# A minibinder against a hemerythrin-like domain-containing protein from Desulfovibrionaceae

Target sequence: MAFIEWTDKNKVNIEEVDDQHRQLFAILNRLHSSVVEGKEQGELFSILDELIEYTVYHFQTEEKLYIEHAFPGYEDHKFEHDKLTGTAVELQTKLRNGSATLSFELLDFLHDWLMDHTLGLDQEMGPFMNERGVF

Starting binder sequence: SSKLSKEERERLLEEAGAIVRKTAYLFYKNRKLRESGDKEFIRKAYKDFLKRKESFLKIAKILLNLPDVRNRIKDAIKNFNWFERKYKKLLSQ

Predicted structure:
């Protein structure tokens, strides 16, 4: 049973974006499983770094589309992207210096954020881009 | 004295962590049943959680009094209490 499940409700009908969303879900599921299984801190940090790196890469993909097609939601989406990125970098720093631990509260935050991102904000982008021939 | 060896402290910390991980496993394994609003299932799961709470609190009480491991057990307590709040919220819905 997966911690976060991708369904057709998450689909925004842009192949590259949908593939990247599925990959983000997969990485988060690996992180969650590793925490539940009691894997060592080094392994947990490695998976978290992978998640953050892929998230930044994914945001770059979306922001390129925003700019190329003059998406009117650009500022709101970029604000949310920058906010999460800043939170993620701060967390990495705290985990590496030992001032925070990877918690189930954090995993639930990441789960809810990915669900809200794919079911909410990106659902505005999909139809806009599809009207412009982006699939 | 009343002091535990370092090895015994580490074993108790691992046991406390295992209780939190088992709680997480059961909580997330049963997400679909929880989301269906099955109150009888949720009440049964909470009763089982409370049995684990008894074991967990015994360990936490010991380790909170030991400065060298206190912060580590506080992390486990934070996670355990988070799951208790989740169950209570589900029961109040």
């Amino acid at each position: 049973m997966a911690f976060i499940e991708w369904t057709d409700k998450n689909k925004v009908n842009i192949e590259e974006v949908d593939d990247q969303h599925r990959q983000l879900f997969a990485i988060l599921n690996r992180l969650h499983s590793s925490v539940v299984e009691g894997k060592e801190q080094g392994e947990l940090f490695s998976i978290l770094d992978e998640l953050i790196e892929y998230t930044v890469y994914h945001f770059q993909t979306e922001e390129k589309l925003y700019i190329e097609h003059a998406f009117p939601g650009y500022e709101d989406h970029k604000f949310e992207h920058d906010k999460l990125t800043g939170t993620a970098v701060e967390l990495q720093t705290k985990l590496r210096n030992g001032s925070a631990t990877l918690s189930f509260e954090l995993l639930d935050f990441l789960h809810d954020w990915l669900m809200d991102h794919t079911l909410g904000l990106d659902q505005e982008m999909g139809p806009f881009m599809n009207e412009r021939g982006v699939f | 004295s009343s002091k535990l060896s370092k090895e015994e402290r580490e074993r108790l910390l691992e046991e406390a962590g295992a209780i939190v991980r088992k709680t997480a496993y059961l909580f997330y394994k049963n997400r679909k049943l929880r989301e269906s609003g099955d109150k009888e299932f949720i009440r049964k799961a909470y009763k089982d959680f409370l049995k684990r709470k008894e074991s967990f609190l015994k360990i936490a009480k010991i380790l909170l009094n030991l400065p060298d491991v206190r912060n580590r057990i506080k992390d486990a307590i934070k996670n355990f209490n988070w799951f208790e709040r989740k169950y209570k919220k589900l029961l109040s819905q």

The site on this hemerythrin-like protein comprised its N-terminal loop (M1 to E5), a mostly helical stretch from H32 to G38, and a loop and helix from T101 to D108. The 93-residue binder faced it with helices 1 and 3, which met around target F104.

Binding was never measured, and every structure and outcome here came from computational prediction. Each variant carried one swap and was compared with the template, meaning the best design up to that point.

## The helix faces around target F104

The Y28->F variant's predicted affinity probably sank below the template's. Binder Y28 had rested against target F3, H32 and F104, but with phenylalanine the binder could not be placed reliably. Since the ring was retained, the hydroxyl appeared to matter.

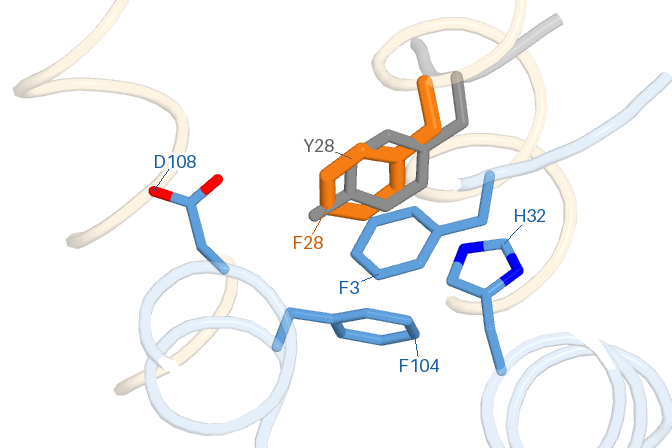
Y28->F near target F3, H32, F104 and D108, with the old side chain gray, the new one orange and target residues blue. These views use one predicted model apiece and draw its polar contacts as dashes; the text goes by what most predictions agree on, which may be fewer bonds.

Next, F83->Y was examined, and it diminished predicted binding. Binder F83, on helix 3, had touched target F104, and the variant gave no dependable complex. An added hydroxyl may have been unwelcome in this nonpolar contact.

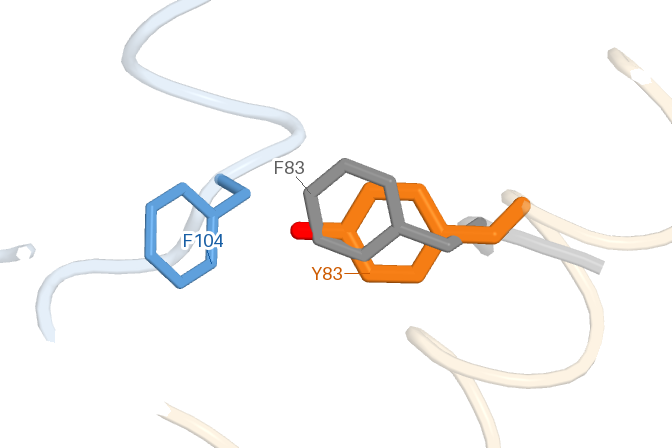
F83->Y overlaid on the template's pose, with target F104.

A24->M seemed to hurt modelled binding. Binder A24, on helix 1, had also lain against target F104, and methionine left the docking uncertain. There was perhaps room for only a small side chain.

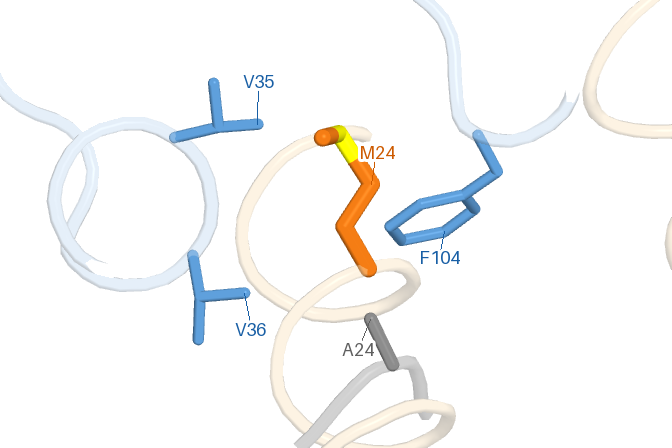
A24->M with target V35, V36 and F104.

## The edges of the site

With R31->K, computed affinity probably fell below the template's. Binder R31, on helix 1, had leaned on target F3 and hydrogen-bonded to its backbone and to target H111. No trustworthy arrangement emerged with lysine, which kept the charge but may have lacked the reach and spread of arginine's hydrogen-bond donors.

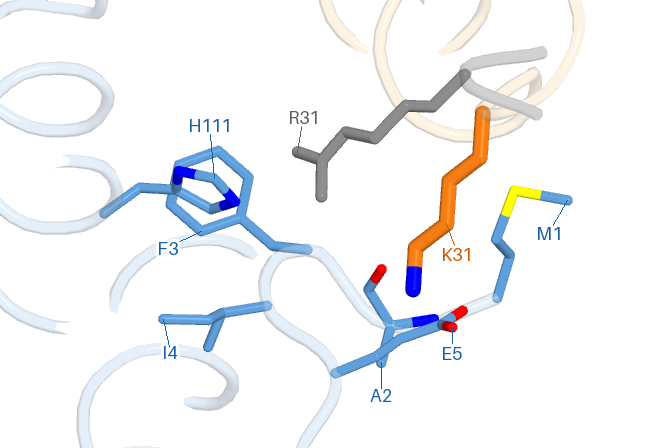
R31->K overlaid on the template's pose, with target M1 to E5 and H111.

When R21->K was examined, predicted binding was diminished. Binder R21, on helix 1, had lain across target V36 and G38, whereas the lysine variant's placement was unsure. Positive charge alone was apparently not enough.

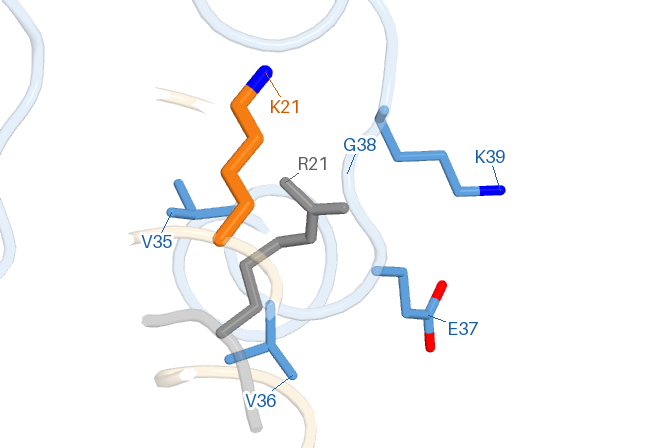
R21->K with target V35 to K39.

R21->I appeared to harm modelled binding. A hydrophobic side chain might have suited target V36, yet no convincing complex formed. Together with the lysine result, this suggested that arginine's length or flat tip fitted that surface.

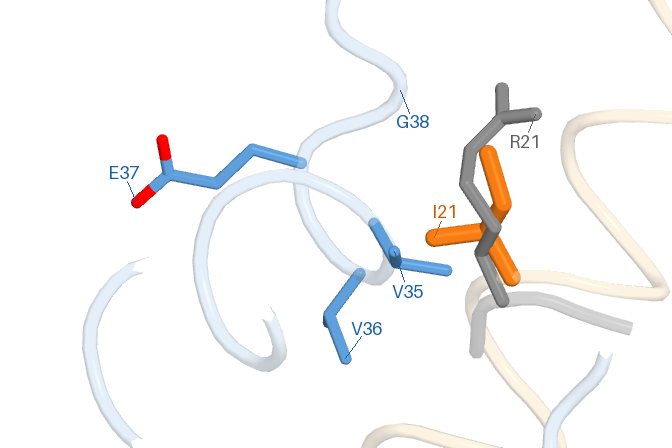
R21->I overlaid on the template's pose, with target V35 to G38.

The D75->I variant's expected affinity probably dropped below the template's. Binder D75, on helix 3, had sat against target T101, and isoleucine left the binding mode unresolved, perhaps for want of the carboxylate. The starting design remained the template.

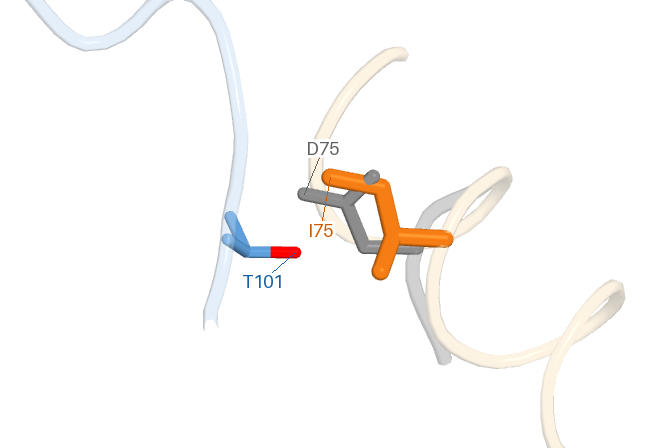
D75->I overlaid on the template's pose, with target T101.

## Along binder helix 1

L33->E was examined next, and it greatly enhanced predicted binding. Neither side chain kept up any contact with the target, but nearby binder R31 gained a salt bridge to target E5. Glutamate may have suited the local surroundings better or helped position the helix, though direct contacts did not explain the gain. This variant became the template.

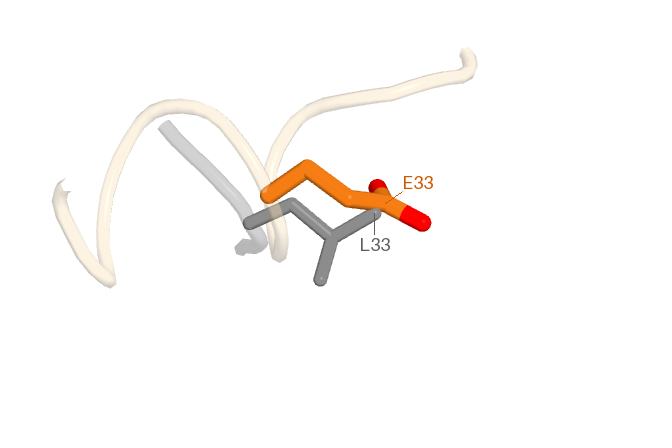
L33->E, with no target residue close enough to be drawn.

On the E33 template, Y28->F seemed to hurt modelled binding badly. Here binder Y28 had hydrogen-bonded to target D108 as well as touching F3, H32 and F104. Phenylalanine could not make that bond and the docking became unreliable, which again pointed to the hydroxyl.

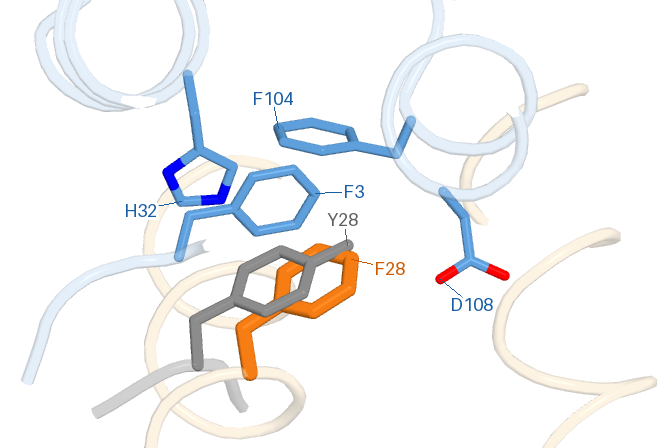
Y28->F with target F3, H32, F104 and D108.

## Charged side chains on both helices

The D75->N variant's predicted affinity probably sank far below the template's. Binder N75 kept the contact with target T101 and even added a hydrogen bond to it, so the contacts did not account for the loss. Asparagine and isoleucine both removed a negative charge, which may have been what counted.

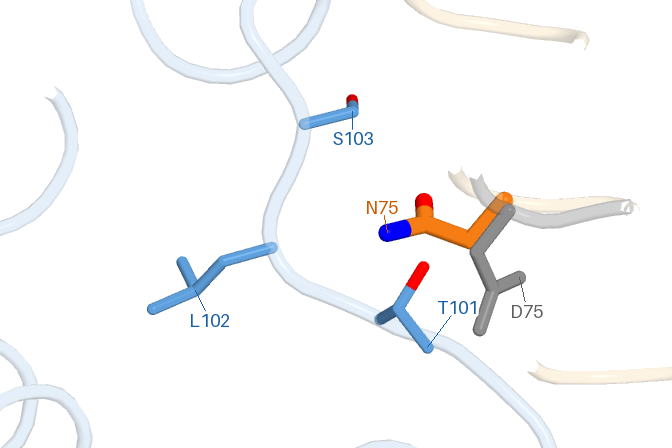
D75->N with target T101, L102 and S103.

When K86->R was examined, computed binding was enhanced. On binder helix 3, both lysine and arginine formed a salt bridge with target D108, and binder Y28 now also rested against that aspartate. Arginine's broader charged group may have held the carboxylate in a more favorable position. R86 joined E33 in the template.

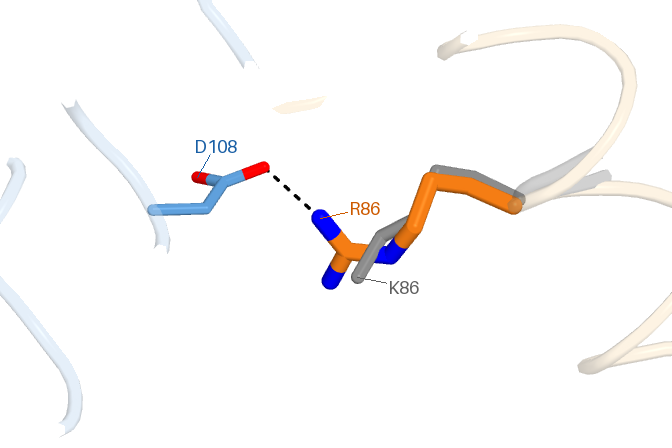
K86->R with target D108.

On this template, R21->I seemed very damaging to predicted binding. Binder R21 had still covered target V36 and G38, and isoleucine again gave no credible placement. A short, branched side chain apparently could not stand in for arginine, even with the gains elsewhere.

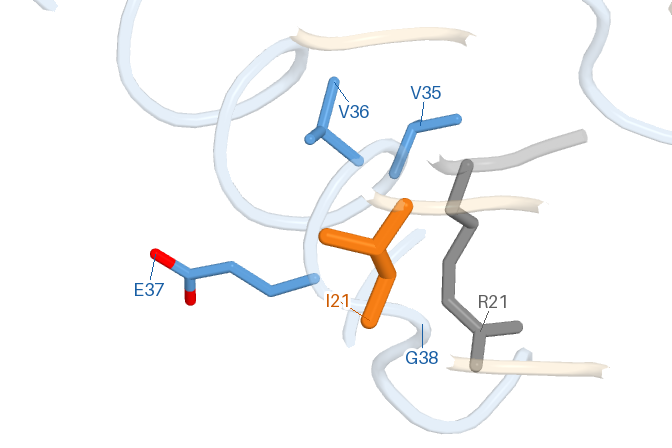
R21->I with target V35 to G38.

## The target's acidic helix and N-terminal loop

The W82->Y variant's modelled affinity probably rose above the template's. Like tryptophan, tyrosine at this helix 3 position touched target F104, E105 and D108 and hydrogen-bonded to D108. Binder R85 also gained a salt bridge to target E105, possibly because the smaller ring left it room. Y82 was carried forward.

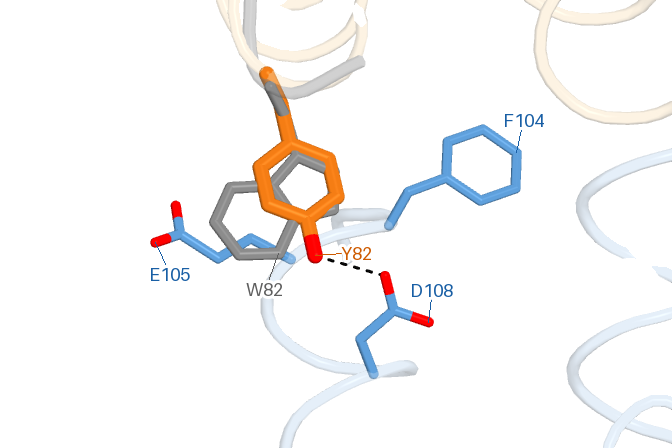
W82->Y with target F104, E105 and D108.

R31->V was then examined, and it sharply diminished predicted binding. In the template, binder R31 lay along target M1 and F3, hydrogen-bonded to the backbone of A2 and F3, and paired with E5. Valine, short and uncharged, made no lasting contact with the target.

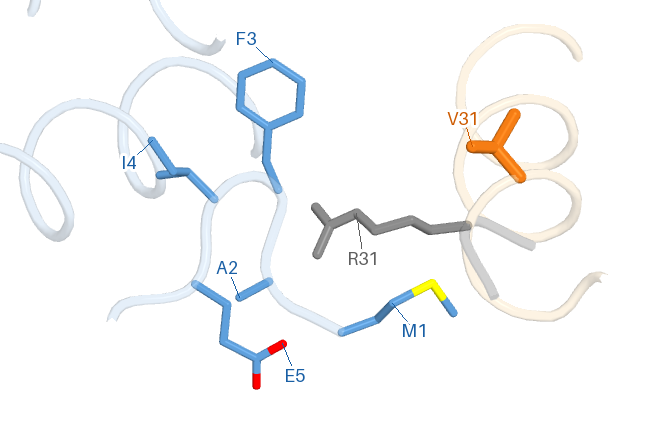
R31->V with target M1 to E5.

Y82->T appeared to hurt computed binding severely. Binder Y82 had spanned target F104, E105 and D108, while the threonine variant could not be docked with any certainty. Threonine offered a hydroxyl, but presumably could neither carry it out to D108 nor replace the ring's surface.

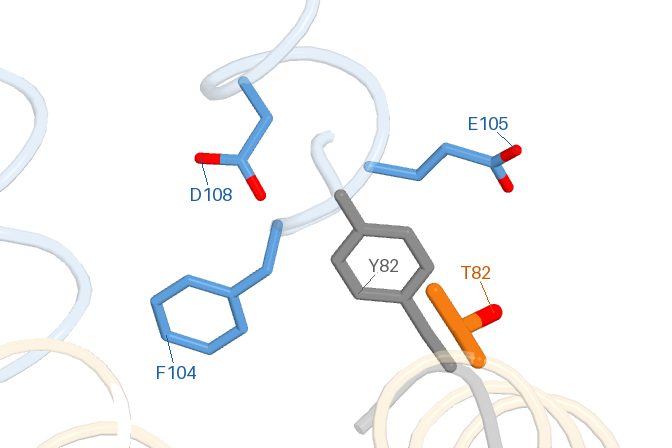
Y82->T overlaid on the template's pose, with target F104, E105 and D108.

The R31->L variant's expected affinity probably fell far below the template's. Leucine kept none of arginine's hold on the target's N-terminal loop. Elsewhere, binder R21 lost touch with target G38, and binder Y28 lost both its hydrogen bond and its packing with target D108. This suggested that the polar grip of R31 helped seat helix 1 as a whole.

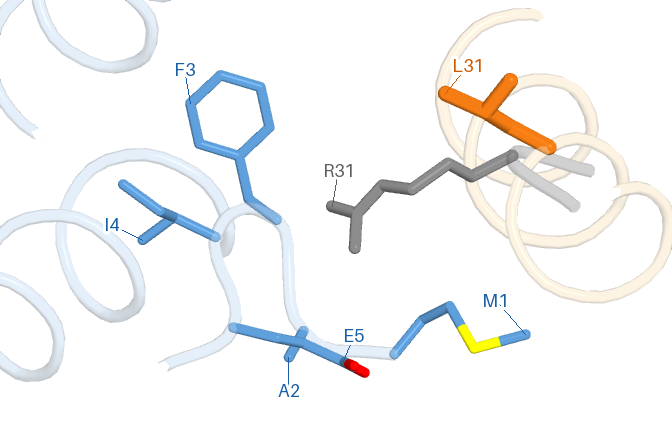
R31->L with target M1 to E5.

## The whole interface

The best design combined L33->E/W82->Y/K86->R and was predicted to bind far better than the start, with a confidently modelled interface.

Final binder sequence: SSKLSKEERERLLEEAGAIVRKTAYLFYKNRKERESGDKEFIRKAYKDFLKRKESFLKIAKILLNLPDVRNRIKDAIKNFNYFERRYKKLLSQ

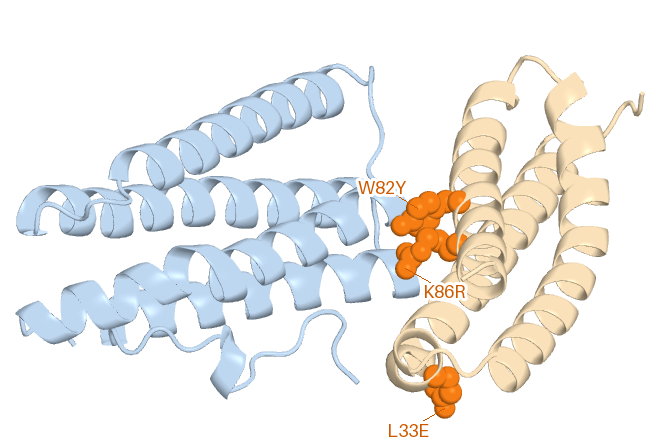
The final complex, with the target pale blue, the binder pale orange and the side chains that differ from the start as orange spheres.

The predictions favored a binder that enclosed target F104 with a small A24, aromatic rings at 28, 82 and 83, and N79 hydrogen-bonded to the F104 backbone. The target's neighboring acids called for donors and positive charge: binder Y28, Y82 and R86 converged on D108, while binder R85 paired with E105. Tyrosine was preferred to tryptophan at 82, and arginine to lysine at 86.

At the edges, the models favored binder R31 for the target's N-terminal loop, R21 for target V36 and G38, and D75 beside target T101. Glutamate was strongly preferred to leucine at binder position 33, despite making no steady contact itself.

The predictions argued against shortening the binder's arginines at 21 and 31, placing methionine at 24, neutralizing D75 or removing the ring at 82. Even conservative swaps were costly in the models, including taking the hydroxyl from Y28 and adding one to F83.